Q: The target is a peptidoglycan-binding domain-containing protein from Vibrio owensii, and the binder is a nanobody, numbered sequentially along its chain.

Target: AMGNEIERATLSVGSRGDDVRELQLALNISPDGVFGSGDTLPALIEYQRDHKLTPDGVCGTSTWRSIECEVYGL

Starting design: QVQLVESGGGLVQPGGSLRLSCAASGFLSSHRALSWVRQAPGEGFEWVSSITGSGRTYDGDSAKGRFTTSRDDAKNTLYLQMSNLQPEDTGVYYCATGLSLATISKYDSWGQGTQVTVSS

This is the structural model for those sequences.
Amino acid sequence: AMGNEIERATLSVGSRGDDVRELQLALNISPDGVFGSGDTLPALIEYQRDHKLTPDGVCGTSTWRSIECEVYGL
Amino acid sequence: QVQLVESGGGLVQPGGSLRLSCAASGFLSSHRALSWVRQAPGEGFEWVSSITGSGRTYDGDSAKGRFTTSRDDAKNTLYLQMSNLQPEDTGVYYCATGLSLATISKYDSWGQGTQVTVSS
């Protein structure tokens, strides 16, 4: 059950909702469900760099797979 | 299929403590979070907390500072240690699993719940 088995929205600055909250929890930042440039964007970019993903601040398929594998102990 | 059974609920006075247990039996994928969810009378479901296979915990606002979530992998059991309970904590507490930390609609297995009542 890798992240590709879960339908997730592609997230970027301006995104809102449950998937943003899930991302924020995984990044250990405040899960307010609003993808802003103040905390969520820099935390995501740092995560992407640390995991050798493209550090574009966009949480798409590859970034979701990496996050979900790490979070769920895959 | 995993089967989840909650226990440990009961009547407690305000300020009191209670430990809930959730016994898992059957096949439980290590890919899933184990979560606590509660439902107050006449209200919707509220996410309380989650723990993943790595042992990381994630807390909702109601749990921060008062509730501790843990698991015992040898017993396939999830725990919720609640302290400083208040009347607004009254409700049915469920354990659930899924590939989601806090998005309740994505949980795919649920227990039957255990009642917690906080009243003088």

How does the nanobody sit?

A: All structures and effects here are computed predictions, and real binding may differ. In CDR3, Ser100 through Thr103 hydrogen-bond to the target's helical Glu22, while Leu101 rests against target Leu25, Val71 and Tyr72. CDR2 and framework Trp47 help cover that hydrophobic patch, and CDR1 reaches target Leu74.

Q: What does A102Y do in CDR3?

A: Ala102 bonds to target Glu22 through its backbone. With tyrosine, predicted affinity falls sharply. No reliable pose emerges, perhaps because the ring is hard to accommodate.

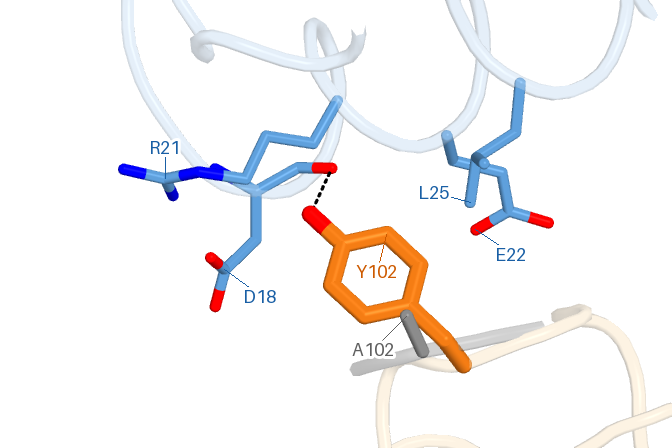
A102Y is shown by target Glu22 and Leu25, with the old side chain gray, the new orange and target residues blue. Only one of the repeated predictions is pictured each time, with dashes for its possible hydrogen bonds; only those that persist from model to model count as bonds in the text.

Q: And A33P with T52K?

A: Ala33 in CDR1 grazes target Tyr72; Thr52 in CDR2 contacts Tyr72 and Val71, bonding to the latter's backbone. Predicted affinity falls steeply. Pro33 meets Tyr72, while Lys52 leaves it and bonds to target Glu70's backbone instead of Val71's. Either replacement could be responsible.

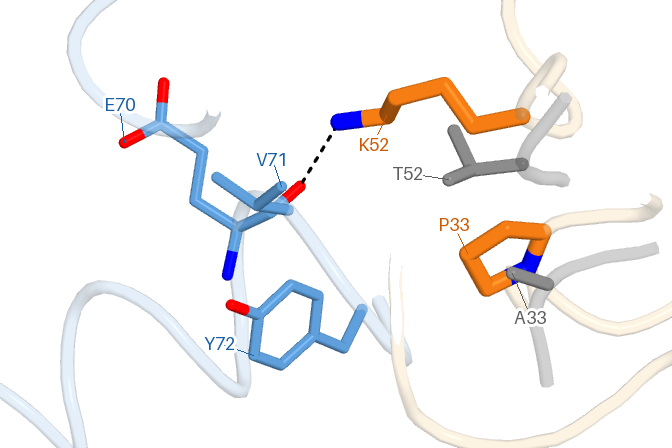
A33P and T52K appear with target Glu70, Val71 and Tyr72.

Q: What about T52K alone?

A: Replacing that same threonine brings a large fall in predicted affinity, with no dependable pose. A long, charged side chain probably suits this hydrophobic edge poorly.

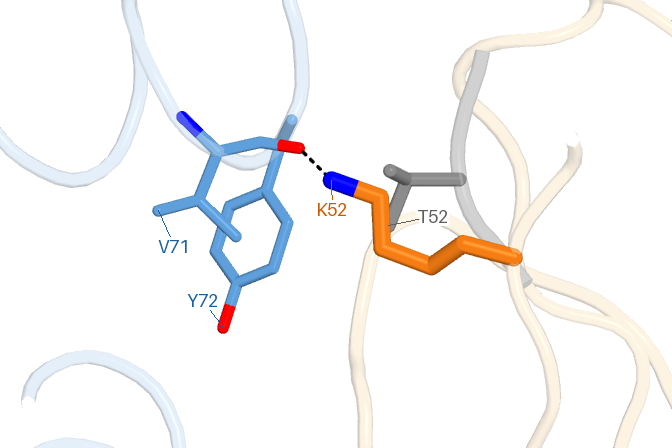
T52K is drawn beside target Val71 and Tyr72.

Q: How do L99R and S100G fare together?

A: Leu99 touches target Ile6 and bonds through its backbone to Arg8; Ser100 bonds to target Glu22 and Tyr72. Predicted affinity rises, making this variant the incumbent, the design that subsequent replacements build on. Arg99 forms a salt bridge with target Glu68 and touches Leu74, though it lies near the like-charged Arg8. Binder Ala33 gains a backbone bond with Tyr72 and binder Arg32 meets Leu74, while Thr52 loosens from Val71. Charge pairing and the room left by glycine may both help, but their effects are not separated.

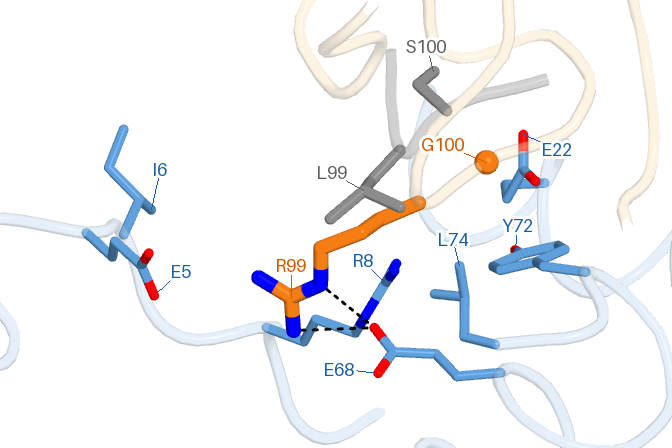
L99R and S100G appear among target Arg8, Glu22, Glu68, Tyr72 and Leu74.

Q: What does T52K do on this incumbent?

A: Thr52 now only brushes target Val71. Predicted affinity falls. Lysine merely skims target Glu70 and Val71, apparently finding no good partner for its charge.

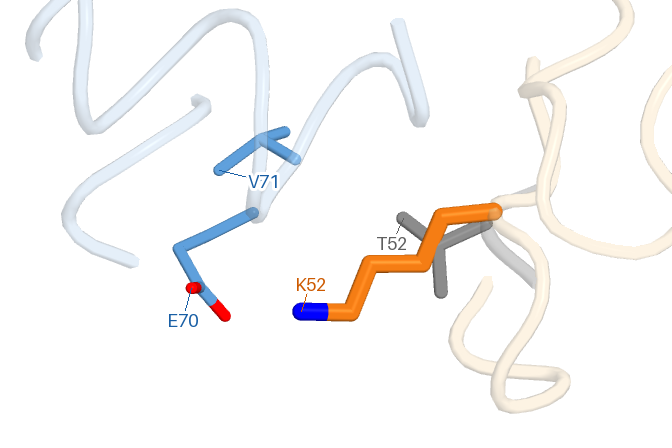
T52K is shown near target Glu70 and Val71.

Q: And A102Y in this setting?

A: Ala102 still offers its backbone to target Glu22. Again predicted affinity falls. The tyrosine reaches target Asp18, Arg21 and Leu25, but binder Trp47 loses Leu25, suggesting that the new contacts displace a better one.

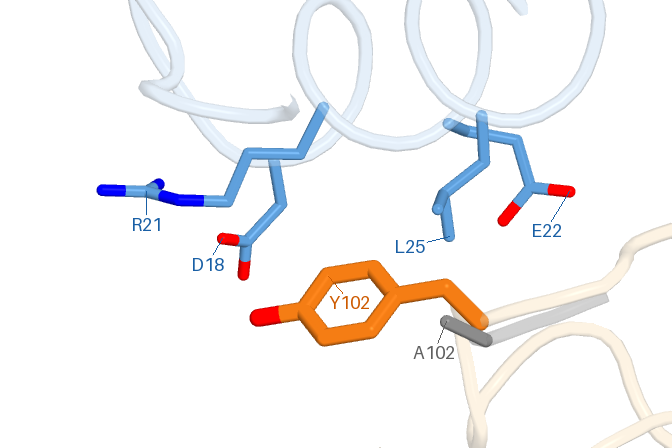
A102Y appears with target Asp18, Arg21, Glu22 and Leu25.

Q: What about L101P plus A102V?

A: Both backbones bond to target Glu22, and Leu101 covers the hydrophobic patch. Predicted affinity falls a long way, and the pose is uncertain. Proline lacks a backbone NH, so it could disrupt both bonding and packing, although valine may contribute.

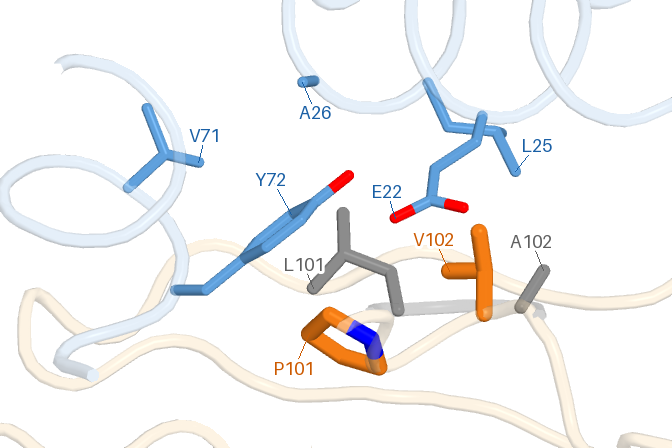
L101P and A102V are drawn with target Glu22, Leu25, Val71 and Tyr72.

Q: What happens with A33P alone?

A: Ala33 lies against target Tyr72, bonded backbone to backbone. The fall in predicted affinity is large. Proline keeps the packing but loses the bond, probably for want of an amide hydrogen, and binder Leu101 loses target Val71.

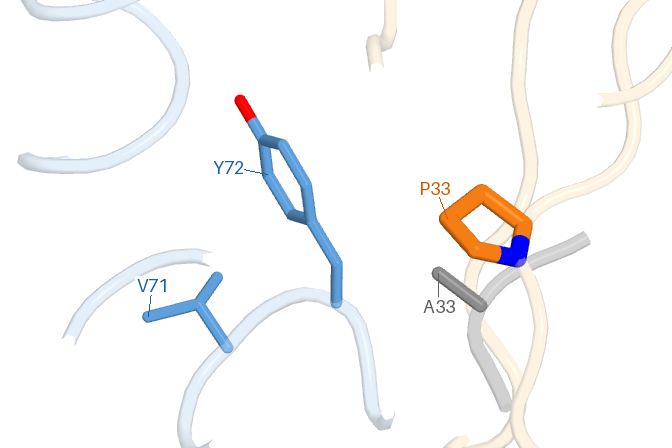
A33P is shown beside target Val71 and Tyr72.

Q: And T103I?

A: Thr103 bonds to target Glu22 through both backbone and hydroxyl. Predicted affinity falls. Isoleucine touches Glu22 and keeps the backbone bond, so the missing hydroxyl is a likely cause; binder Leu101 also slips off target Val71.

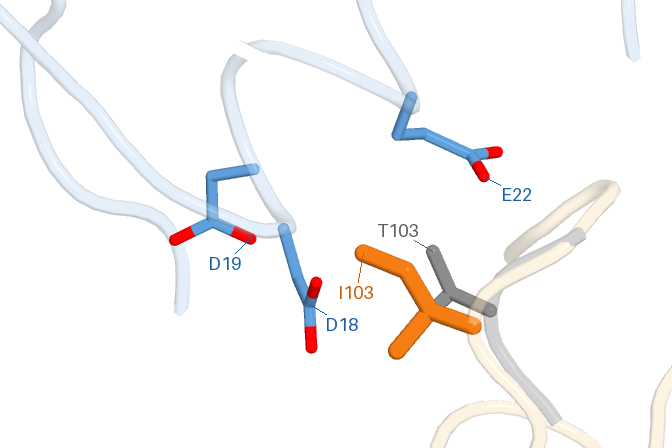
T103I appears with target Asp18, Asp19 and Glu22.

Q: What comes of reversing two charges with R56E and K106D?

A: Arg56 in CDR2 leans on target Asn28, and Lys106 in CDR3 on the like-charged target Arg8. Predicted affinity falls heavily, leaving no trustworthy pose. The largely acidic target may repel added carboxylates, but neither replacement is isolated.

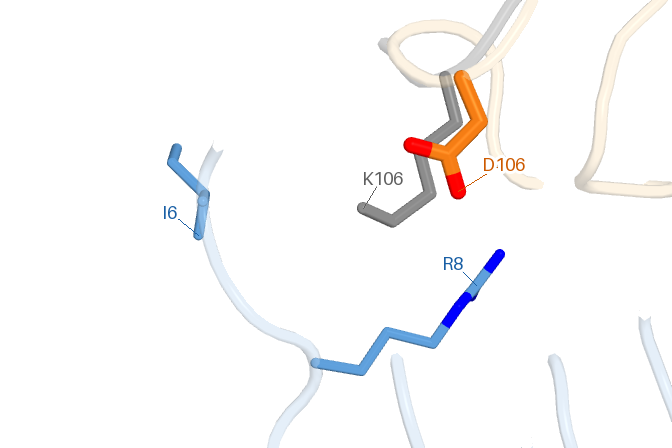
K106D is laid onto the earlier pose near target Ile6 and Arg8.

Q: And R32E in CDR1?

A: Arg32 rests on target Leu74. Predicted affinity falls sharply. The nanobody adopts a different pose, with Glu32 just grazing target Leu25. Negative charge may be unwelcome near the target chain's end.

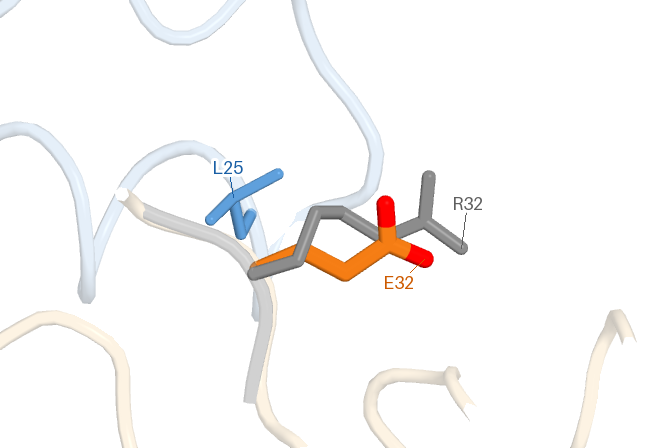
R32E is shown near target Leu25, with the old binder laid onto the new pose.

Q: What does Y58H do in CDR2?

A: Tyr58 sits against target Leu25. Predicted affinity rises, and this variant becomes the incumbent. Histidine keeps that contact, bonds to Leu25's backbone and touches target Asn28. Binder Arg56 also gains bonds to the backbones of target Leu25 and Ala26. The smaller ring plausibly lets CDR2 settle against carbonyls at the helix end.

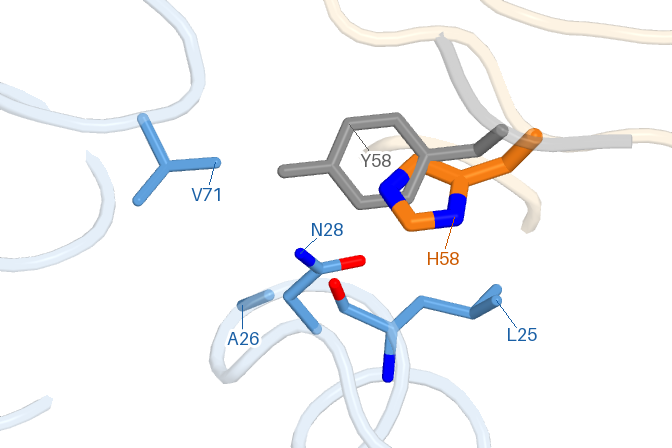
Y58H appears with target Leu25, Ala26 and Asn28.

Q: How about R56N with H58Y?

A: Arg56 and His58 supply those bonds to the target's backbone. Predicted affinity falls. Asn56 makes no lasting contact, and Tyr58 only touches target Leu25. Restoring tyrosine could explain the fall by itself, so the cost of shortening Arg56 is unclear.

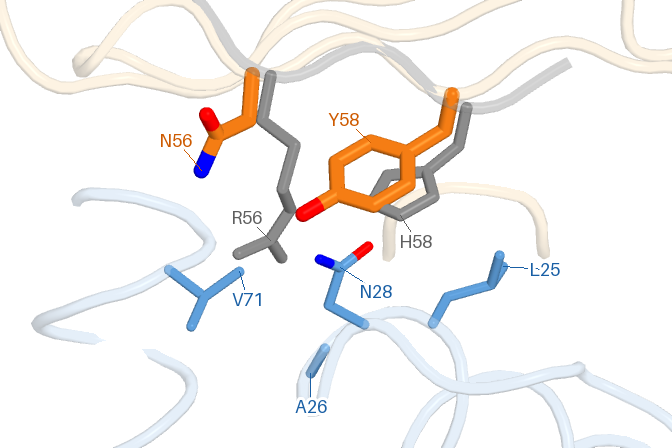
R56N and H58Y are drawn with target Leu25, Ala26 and Asn28.

Q: And H58N with D108V?

A: His58 contacts target Leu25 and Asn28, while Asp108 in CDR3 has no regular partner. Predicted affinity holds about level, and the incumbent stays. Val108 is equally detached; Asn58 touches Leu25 without the hydrogen bond, and binder Arg56 gains one to Asn28. Modest size at position 58 may therefore matter more than histidine's own bond.

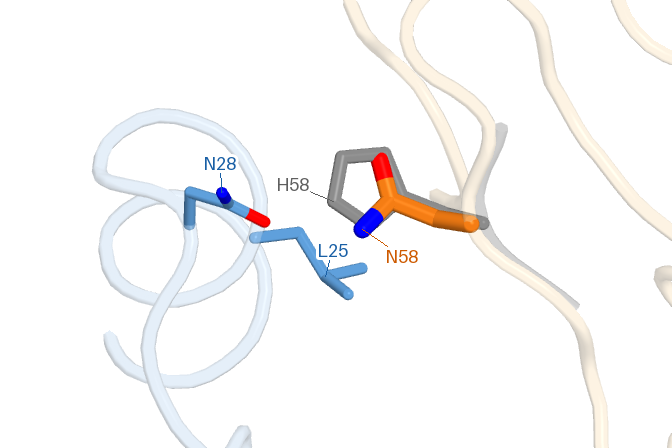
H58N is shown beside target Leu25 and Asn28.

Q: What about A33P with T103F?

A: Ala33 bonds to target Tyr72, and Thr103 to target Glu22. Predicted affinity falls far. Phe103 spreads over target Asp18, Asp19 and Glu22, but the hydroxyl bond is gone, as is Ala33's backbone bond. Proline is already costly alone, so phenylalanine's share is unknown.

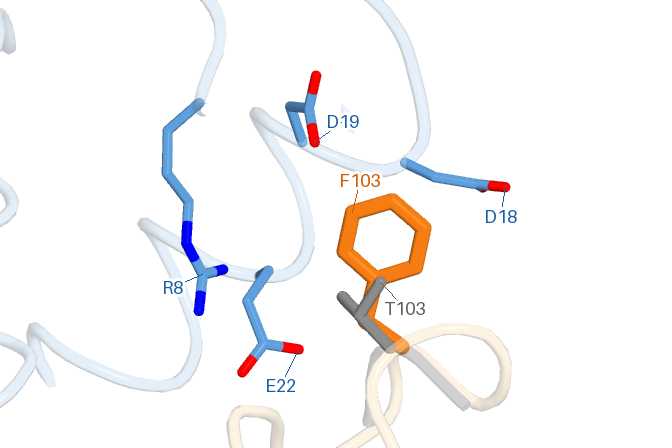
T103F appears among target Arg8, Asp18, Asp19 and Glu22.

Q: What does G100L do?

A: Gly100 lightly touches target Glu22 and Tyr72. With leucine, predicted affinity falls steeply and no convincing pose remains. There is probably too little room for a bulky side chain.

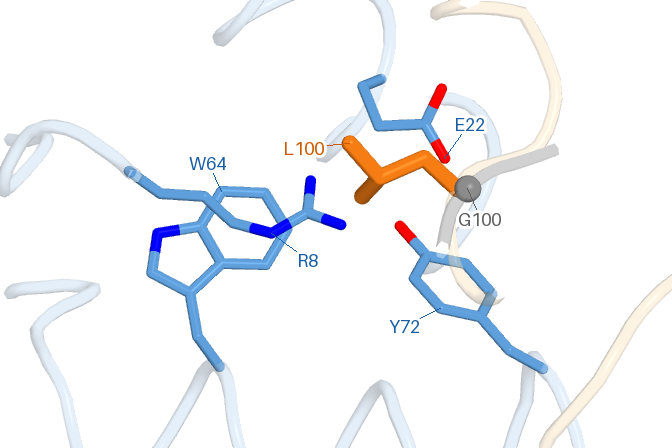
G100L is laid onto the earlier pose among target Arg8, Glu22, Trp64 and Tyr72.

Q: And T52V with H58Y?

A: Thr52 brushes target Val71, and His58 bonds to target Leu25. Predicted affinity falls. Val52 packs against Val71, but binder positions 56 and 58 lose their bonds to the target's backbone. That fits tyrosine's earlier behavior, leaving valine's own effect unresolved.

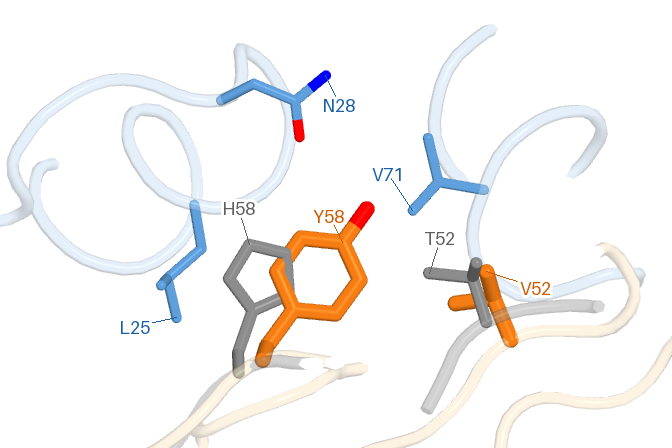
T52V and H58Y are drawn with target Leu25, Asn28 and Val71.

Q: How do R32G and G98S fare?

A: Arg32 lies on target Leu74, and Gly98 in CDR3 skims target Tyr72 and Leu74. A large fall in predicted affinity follows, without a settled pose. Lost packing, crowding at position 98, or both could be responsible.

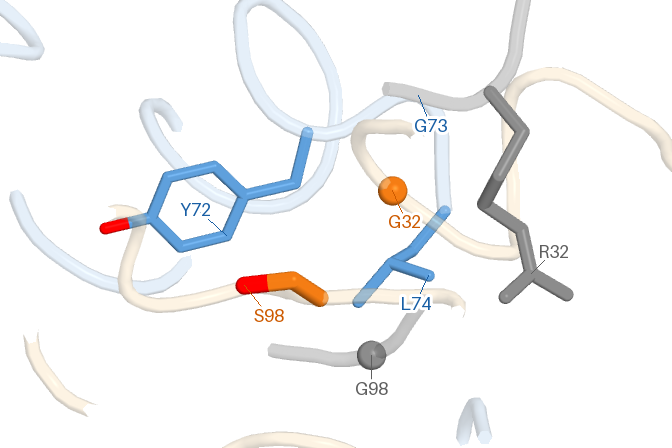
R32G and G98S are laid onto the earlier pose by target Tyr72, Gly73 and Leu74.

Q: And G98N by itself?

A: Gly98 has only those light contacts. Predicted affinity falls sharply, again with no reliable pose. The loop may need glycine's small size or unusual backbone angles; the contacts alone do not explain it.

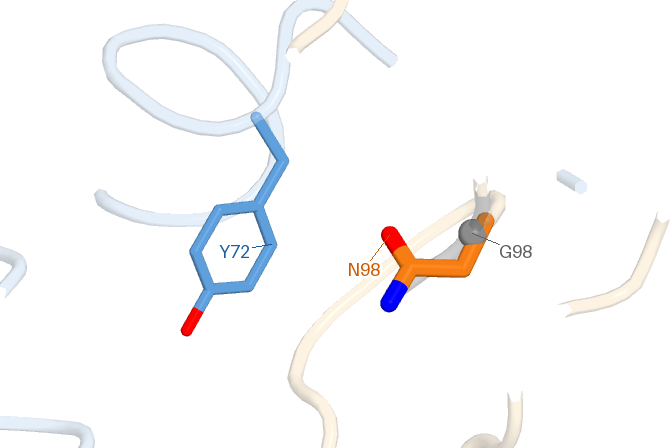
G98N is laid onto the earlier pose beside target Tyr72.

Q: Which design comes out best overall?

A: The incumbent carrying L99R, S100G and Y58H. Its predicted affinity is far above the starting design's, and its interface is confidently modelled.

Final design: QVQLVESGGGLVQPGGSLRLSCAASGFLSSHRALSWVRQAPGEGFEWVSSITGSGRTHDGDSAKGRFTTSRDDAKNTLYLQMSNLQPEDTGVYYCATGRGLATISKYDSWGQGTQVTVSS

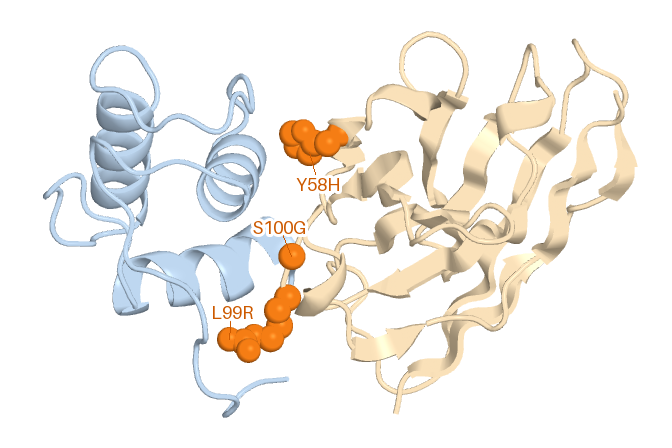
The whole complex shows the target pale blue, the binder pale orange and the changed side chains as orange spheres.

Q: So what does this target want from a binder?

A: The predictions favor a CDR3 that holds target Glu22 with the backbone of positions 101 to 103 and a hydroxyl at 103, while hydrophobic Leu101 covers target Leu25, Val71 and Tyr72, helped at Leu25 by Trp47. They favor Arg99, facing target Glu68, together with Gly100. In CDR1, they favor Arg32 against target Leu74 and a free backbone NH at 33 for target Tyr72. In CDR2, they favor a compact polar residue at 58, with Arg56 reaching the target's backbone at Leu25 and Ala26.

On the binder, they argue against proline at 33, lysine at 52, glutamate at 32 and extra bulk at 98, 100 or 102. Proline at 101 and acids at 56 and 106 also look unfavorable, though these appear only in paired replacements.